Redesigning an antibody against a bacterial nucleotidyl transferase domain

The target is a bacterial polymerase nucleotidyl transferase domain-containing protein, and the binder is an antibody Fv, the paired variable domains of a heavy and a light chain.

Target sequence: MDKAKIETILKELKERLTEIYGEDLIEIVLYGSYARGEASEDSDIDIFVLLKKVKNPFKERQKFAQIVWELSLKNDIVISALPVEYEQFQNKSLPIFCQAREEGVMI

Starting design: VH: QVQLVQSGAEVKKTGSSVKVSCKASGYTFDDIEIHWVRQAPGQALEWMGHFYIALESIKYNDKFKGRVTLTVDRSMSTAYMELSSLRSEDTAMYYCKTEDDYGAYWGQGTMVTVSS VL: DIVMTQSPDSLAVSLGERATINCKSSQSLLDSTDKNNKLTWYQQKPGQPPKLLIYWASKRASGVPDRFSGSGSGTDFTLTISSLQAEDVAVYYCQNDYDISLTFGQGTKVEIK

The two are predicted to dock like this:
Amino acid sequence: MDKAKIETILKELKERLTEIYGEDLIEIVLYGSYARGEASEDSDIDIFVLLKKVKNPFKERQKFAQIVWELSLKNDIVISALPVEYEQFQNKSLPIFCQAREEGVMI
Amino acid sequence: QVQLVQSGAEVKKTGSSVKVSCKASGYTFDDIEIHWVRQAPGQALEWMGHFYIALESIKYNDKFKGRVTLTVDRSMSTAYMELSSLRSEDTAMYYCKTEDDYGAYWGQGTMVTVSS
Amino acid sequence: DIVMTQSPDSLAVSLGERATINCKSSQSLLDSTDKNNKLTWYQQKPGQPPKLLIYWASKRASGVPDRFSGSGSGTDFTLTISSLQAEDVAVYYCQNDYDISLTFGQGTKVEIK
Repeated sequence: MDKAKIETILKELKERLTEIYGEDLIEIVLYGSYARGEASEDSDIDIFVLLKKVKNPFKERQKFAQIVWELSLKNDIVISALPVEYEQFQNKSLPIFCQAREEGVMI
Repeated sequence: QVQLVQSGAEVKKTGSSVKVSCKASGYTFDDIEIHWVRQAPGQALEWMGHFYIALESIKYNDKFKGRVTLTVDRSMSTAYMELSSLRSEDTAMYYCKTEDDYGAYWGQGTMVTVSS
Repeated sequence: DIVMTQSPDSLAVSLGERATINCKSSQSLLDSTDKNNKLTWYQQKPGQPPKLLIYWASKRASGVPDRFSGSGSGTDFTLTISSLQAEDVAVYYCQNDYDISLTFGQGTKVEIK
């Protein structure tokens, strides 16, 4: 799947998430193999959903799971979307956050 | 089929440490959140902490004052709970449990007995 | 932490009669985003791990008999066993499922009168 198609899908996702979160949605960040230009046909589309506040990321993901599932099914892809508190994304030294800050694509 | 299988019973001395394992099967391991809950004989359930594997997000119950350490081994689909500086009041059944879209699943429990 | 308080601590009920267990949380468990009350009920029999009965205050887990029902909103919740059976003898726990720190009520022991 080419980069332009992915960005179109993720902009639709951002619109749907903005309806849920409003101003609490800060950014959507594409990371992983698609952000690096190394993706294969079977690669997941990895994103962070950066929010002002996240009490429990696991329970937060459940709030938008159906939207992600619908877009994944509609486009015959796998979207892996993880909600993360913006301050934690900026401040933590987790390798996945460091890679996304360095290589990620803002949507 | 979702399943959590814990390591066997332990007898430990005061001041030592115990490490309990919890192997998850029937899951995509990165998608789950593993909680640790203990129950002293005849007592209520007490939450010890959790590990959300995808984000390496860990939360501890402050009552344990840093005595609890939660880790995972993704290659083995296994979560671990280590409790250090054991006391006699740490004698309890220790459970791992998940939360997922279909409900909560519990391991069978690991009895830890602490004696002087 | 959200404090969960159950009442009574124990109760004895004749077979076929109604058992009622109350749970009160120190703050609202109503999630404003999805409008669900994040309260869970467990049943625990001796020597067994807890078994999920009710999630989101009122939804029965798979395989749980109709005689179990949950109700309530905000800070006040009730588990009802409409017609107590011999196999319902257990300790029942409510659990806060709203906060990242899970907290449990102290438990309610249900016995046959």

Numbering runs sequentially along each chain rather than following an antibody scheme. Binder residues are labelled heavy or light, and unlabelled residues belong to the target.

The starting design sits across the target's stretch from Lys55 to Lys63, most of it helical. The heavy chain's second loop, CDR-H2, lies against Pro57, Phe58, Leu82, Val84 and Leu94. Nearby, acidic side chains meet positive charges: heavy Asp31 pairs with Arg61, heavy Glu99 and light Asp97 with Lys59, and light Asp31 with Lys63.

Every structure and outcome here is a computer prediction, and none has been confirmed by experiment.

Design 1. The first change is heavy isoleucine 32 to glutamine, at a CDR-H1 position that only grazes Phe58. In silico, the result is about level with the start, which remains the running best. The glutamine finds no lasting partner, and heavy Asp31 next door loses its salt bridge to Arg61, apparently at little cost.

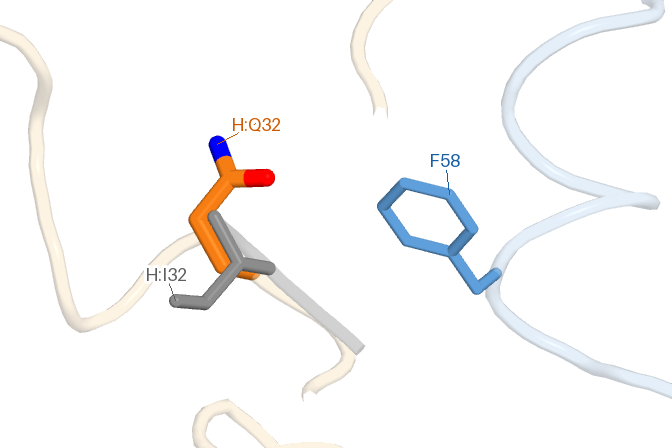
Heavy isoleucine 32 to glutamine near Phe58, with the old side chain gray, the new one orange and the target blue. Here and below, any dashes link polar atoms that lie close in one sampled model; the text counts only contacts that most of the models share.

Design 2. Heavy tyrosine 52, which rests against Pro57 and Phe58 and hydrogen bonds to Arg61, goes to phenylalanine. This is predicted to stabilize the complex and becomes the running best. The hydrogen bond disappears with the hydroxyl, but the ring still touches all those residues and now reaches Leu82. A purely nonpolar ring probably suits this greasy patch better.

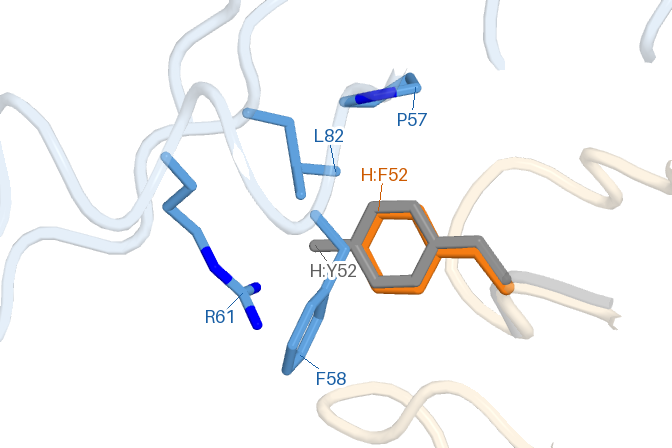
Heavy tyrosine 52 to phenylalanine among Pro57, Phe58, Arg61 and Leu82.

Design 3. Three changes come together: heavy glutamate 33 to aspartate, light threonine 33 to valine and light leucine 102 to glutamate. The old glutamate leans on Phe58, the threonine leans on Lys63, and the leucine has no regular partner. The design outperforms the running best in silico, and all three changes carry forward. Heavy Asp33 keeps Phe58 and adds a hydrogen bond to Asn56, light Val33 extends to the hydrophobic Ile20 and Tyr21, and light Glu102 skims Asn56 and Lys59. Elsewhere, heavy His50 meets Asn56 and heavy Leu55 and Glu56 form backbone hydrogen bonds with Lys92, while heavy Asp31 loses its backbone bond to Arg61 and heavy Ala54 leaves Leu82. The gain may come from any mix of these effects.

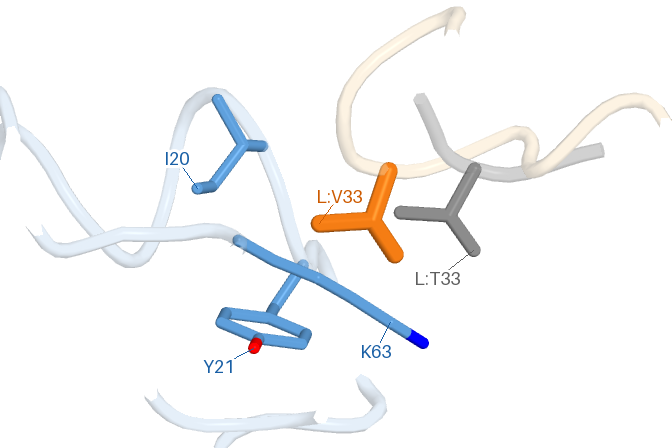
Light threonine 33 to valine beside Ile20, Tyr21 and Lys63.

Design 4. This design takes heavy histidine 35 to methionine, light valine 33 to alanine and light aspartate 34 to tryptophan. The histidine brushes Asn56, the valine touches Ile20, Tyr21 and Lys63, and the aspartate lies against Lys63. It underperforms badly in silico, with no reliable placement of the antibody. Shrinking the valine and putting a bulky ring where an acid faced a lysine are both plausible causes, but there are no trustworthy contacts to check.

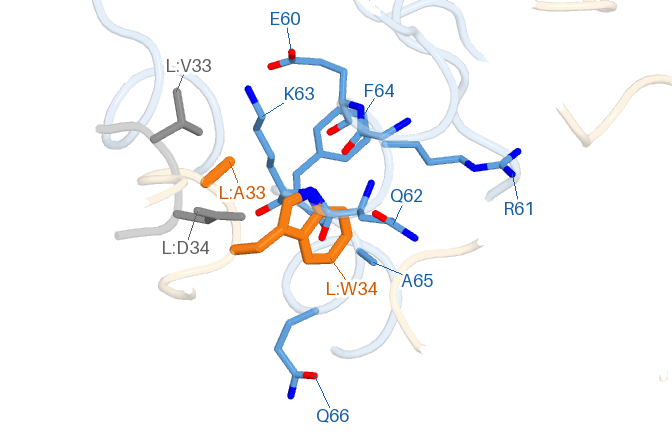
Light aspartate 34 to tryptophan and light valine 33 to alanine, laid onto the earlier pose beside target residues Lys59 to Gln66.

Design 5. Heavy aspartate 33 goes to isoleucine and light aspartate 31 to glycine. The former bonds to Asn56 and touches Phe58, and the latter makes a salt bridge with Lys63. The pair is predicted to destabilize the complex severely, leaving the binding position uncertain. Neither new side chain can make the polar interaction it replaces, which may explain the loss.

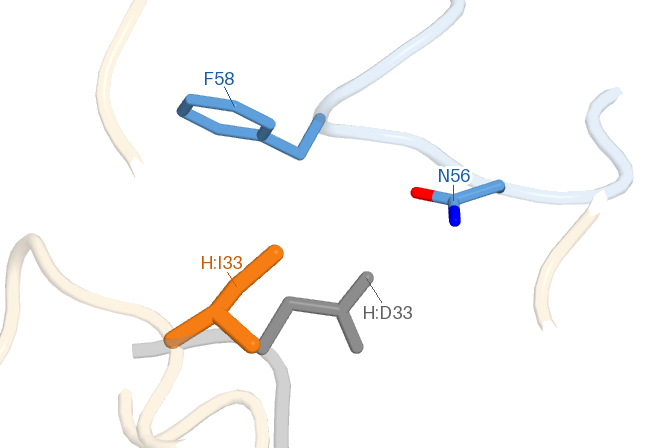
Heavy aspartate 33 to isoleucine near Asn56 and Phe58.

Design 6. All the changes here are in the light chain: valine 33 to threonine, aspartate 34 to threonine and glutamate 102 to isoleucine. The first two sit against Lys63, the valine also reaching Ile20 and Tyr21, while the glutamate is just within reach of Asn56 and Lys59. The design heavily underperforms in silico and yields no dependable structure. Since the start tolerates light Thr33, the likelier problem is the removal of negative charge near the target's lysines.

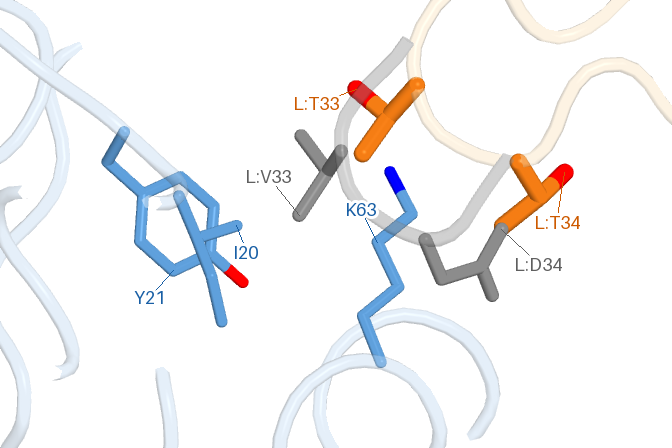
Light valine 33 and light aspartate 34, each changed to threonine, near Ile20, Tyr21 and Lys63.

Design 7. Heavy aspartate 31, now only loosely in touch with Phe58 and Arg61, goes to phenylalanine, and heavy histidine 50, which rests on Asn56, goes to threonine. Strong destabilization is predicted, and the antibody cannot be placed with confidence. The modest contacts given up do not readily explain so large a drop.

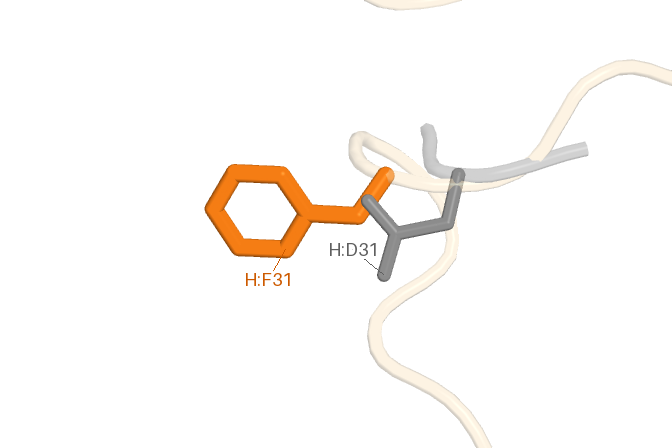
Heavy aspartate 31 to phenylalanine, with no target residue close enough to draw.

Design 8. Next come heavy phenylalanine 52 to arginine, heavy glutamate 56 to glycine and light isoleucine 100 to alanine. The ring covers Pro57, Phe58 and Leu82, the glutamate touches Leu94 and makes a backbone bond with Lys92, and the isoleucine lies along Lys55. In silico, this underperforms by a wide margin. The antibody shifts: heavy Arg52 keeps Pro57 but bonds to the backbone of Val54 and Lys55, and the two smaller residues hardly reach the target. Heavy Asp33 and His50 lose their contacts. New links, including heavy Ser57 to Gln88 and light Asp31 to Lys53, seem a poor trade for the original packing.

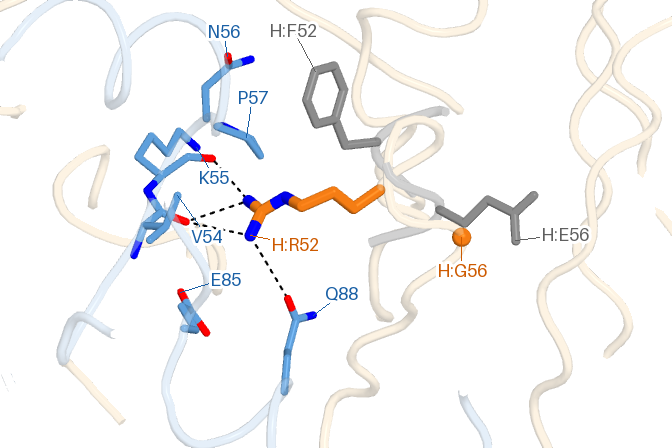
Heavy phenylalanine 52 to arginine and heavy glutamate 56 to glycine, with the old binder laid onto the new pose near Val54, Lys55, Asn56, Pro57, Glu85 and Gln88.

Design 9. Heavy glutamate 99, the CDR-H3 partner of Lys59, goes to tyrosine, and light aspartate 34, beside Lys63, goes to serine. The changes are predicted to destabilize the complex greatly, and no credible arrangement emerges. Once again acids facing lysines have been removed. Every design that replaces light Asp34 has fared this way, though that change never comes alone.

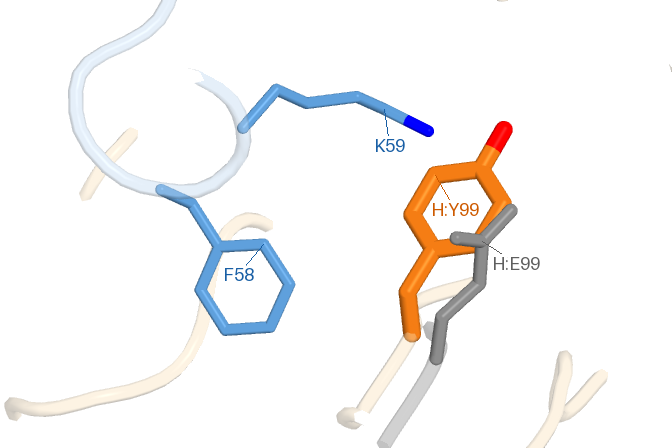
Heavy glutamate 99 to tyrosine, laid onto the earlier pose beside Phe58 and Lys59.

Design 10. Heavy phenylalanine 52 goes to leucine and light aspartate 97 to asparagine. The ring spans Pro57, Phe58 and Leu82, and the aspartate pairs with Lys59. The design underperforms sharply in silico. The leucine holds Pro57 and Phe58 but misses Leu82, and the neutral asparagine only skims Lys59. The backbone bonds to Lys92 and the contact between heavy His50 and Asn56 also vanish. Mild as these swaps look, the ring's reach, the acid's charge or both appear to matter.

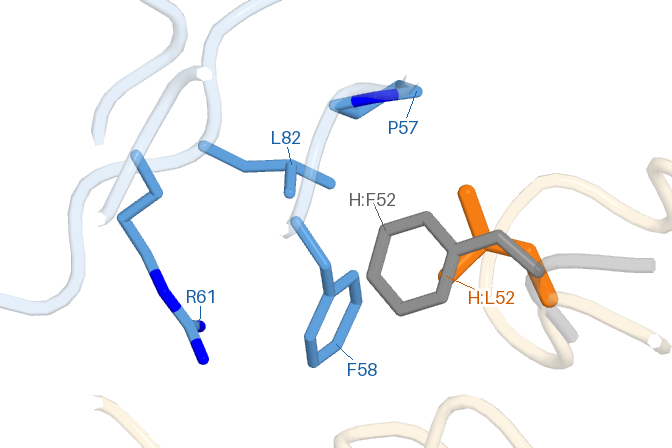
Heavy phenylalanine 52 to leucine among Pro57, Phe58, Arg61 and Leu82.

Design 11. The changes are heavy isoleucine 58 to tyrosine, at a position with no consistent target contact, and heavy glutamate 99 to aspartate, at the salt bridge with Lys59. Together they are predicted to stabilize the complex, making this the running best. The tyrosine also stays clear of the target, and the aspartate keeps the bridge. A shorter acid might hold that bridge with less flexibility, but the contacts themselves do not explain the gain.

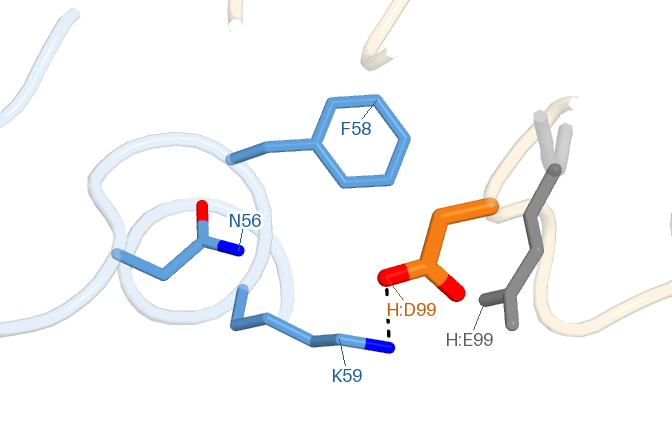
Heavy glutamate 99 to aspartate near Asn56, Phe58 and Lys59.

Design 12. Heavy histidine 50, against Asn56, goes to asparagine, and heavy aspartate 99, paired with Lys59, goes to phenylalanine. This underperforms the running best in silico. The asparagine makes only faint contact with Asn56, and the new ring brushes Phe58 and Gln62 with no way to replace the salt bridge. As in design 9, an aromatic side chain seems a poor substitute for the acid.

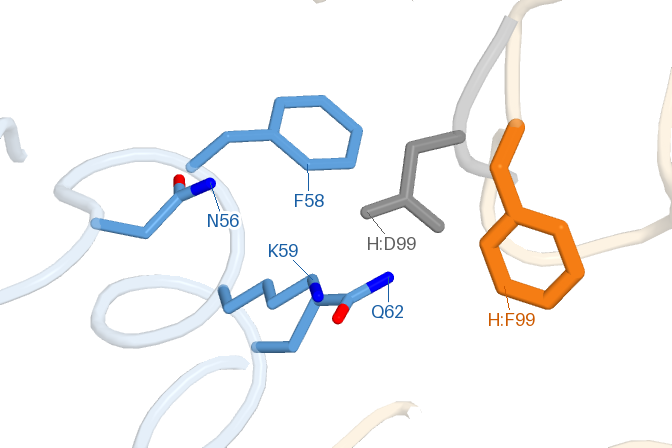
Heavy aspartate 99 to phenylalanine near Asn56, Phe58, Lys59 and Gln62.

Design 13. This one combines heavy phenylalanine 52 to arginine, light valine 33 to threonine and light lysine 38 to glutamate. The ring sits on Pro57, Phe58 and Leu82, the valine on Ile20, Tyr21 and Lys63, and the lysine grazes Lys63. A large destabilization is predicted. Light Glu38 does gain a salt bridge to Lys59, and heavy Ala54 and Leu55 find further hydrophobic contacts. But heavy Arg52 trades Phe58 and Leu82 for a bond to the backbone of Pro83, light Thr33 loosens, and heavy Asp33 and His50 lose their hold. The echo of design 8 suggests that arginine disrupts the fit around Phe58.

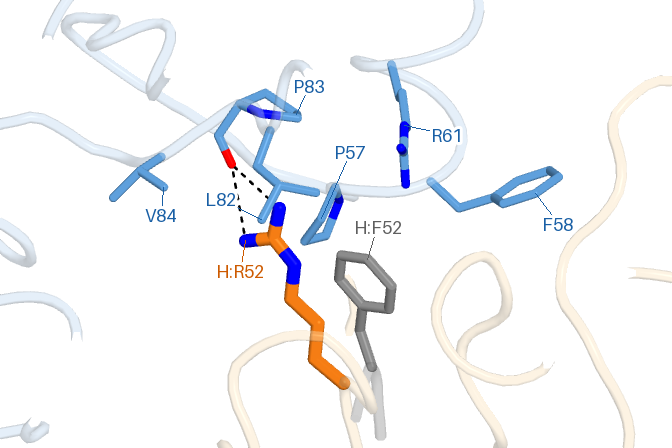
Heavy phenylalanine 52 to arginine near Pro57, Phe58, Arg61, Leu82, Pro83 and Val84.

Design 14. Heavy aspartate 101, which hydrogen bonds to Gln62 from CDR-H3, goes to leucine. The predicted stability is essentially unchanged, so design 11 remains the running best. The leucine simply rests against Gln62. This acid has no salt bridge to lose, which may be why it is replaceable.

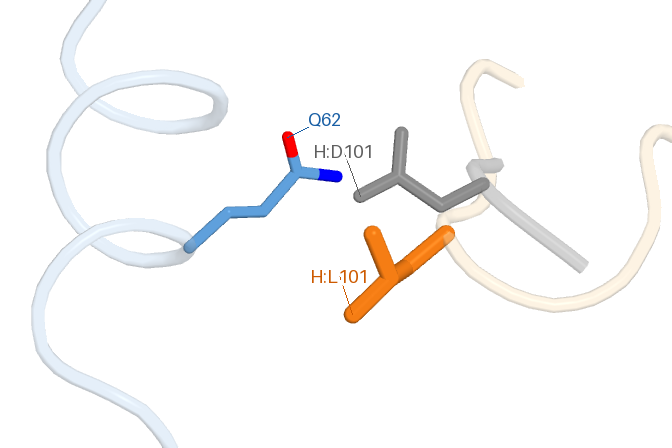
Heavy aspartate 101 to leucine beside Gln62.

Design 15. The heavy chain takes isoleucine 32 to glutamine, isoleucine 53 to proline and aspartate 101 to alanine. Neither isoleucine regularly meets the target, and the aspartate bonds to Gln62. The design outperforms the running best in silico, and its changes are kept. Heavy Gln32 now lies against Phe58, heavy Pro53 stays out of contact, and heavy Ala101 just grazes Gln62. Heavy Asp99 takes over the hydrogen bond to Gln62, and heavy Asp31 regains its salt bridge and backbone bond with Arg61. The proline may help shape its loop, but no single change can claim the credit. The glutamine alone made no clear difference in design 1, so any benefit from it probably depends on its surroundings.

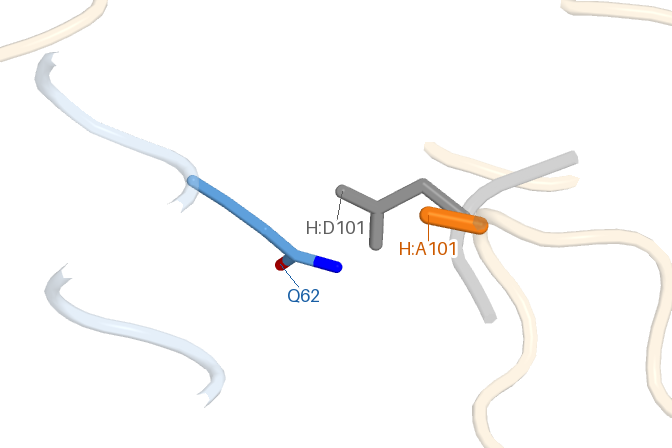
Heavy aspartate 101 to alanine beside Gln62.

Design 15 is the best overall, combining the changes from designs 2, 3, 11 and 15. It far outperforms the start in silico, and its interface is predicted with confidence.

Final design: VH: QVQLVQSGAEVKKTGSSVKVSCKASGYTFDDQDIHWVRQAPGQALEWMGHFFPALESYKYNDKFKGRVTLTVDRSMSTAYMELSSLRSEDTAMYYCKTDDAYGAYWGQGTMVTVSS VL: DIVMTQSPDSLAVSLGERATINCKSSQSLLDSVDKNNKLTWYQQKPGQPPKLLIYWASKRASGVPDRFSGSGSGTDFTLTISSLQAEDVAVYYCQNDYDISETFGQGTKVEIK

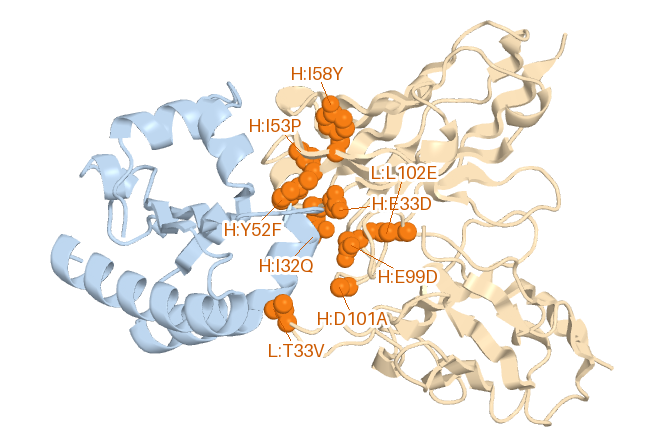
The whole final complex, with the target pale blue, the binder pale orange and side chains that differ from the start shown as orange spheres.

For this target, the predictions favor a hydrophobic center ringed by acids. The center is heavy Phe52 on Pro57, Phe58 and Leu82, joined by heavy Leu55 on Pro57, Leu82, Val84 and Phe97, with backbone bonds from the same loop to Lys92. Phenylalanine over tyrosine at heavy 52 is the only gain traced to a single change. Small nonpolar light Val33 suits the edge by Ile20, and heavy Asp33 and His50 suit Asn56.

Around that center, the favored designs answer the target's positive charges. Heavy Asp99, light Asp97 and light Glu102 meet Lys59, light Asp31 and Asp34 meet Lys63, heavy Asp31 meets Arg61, and light Asp99 meets Lys55. Heavy 101 is more forgiving and needs no acid.

The predictions argue against arginine or leucine at heavy 52, aromatic rings at heavy 99, and neutralizing the acids that face Lys59 and Lys63. Those warnings all come from designs with several changes, so they are firmer as a pattern than for any one residue.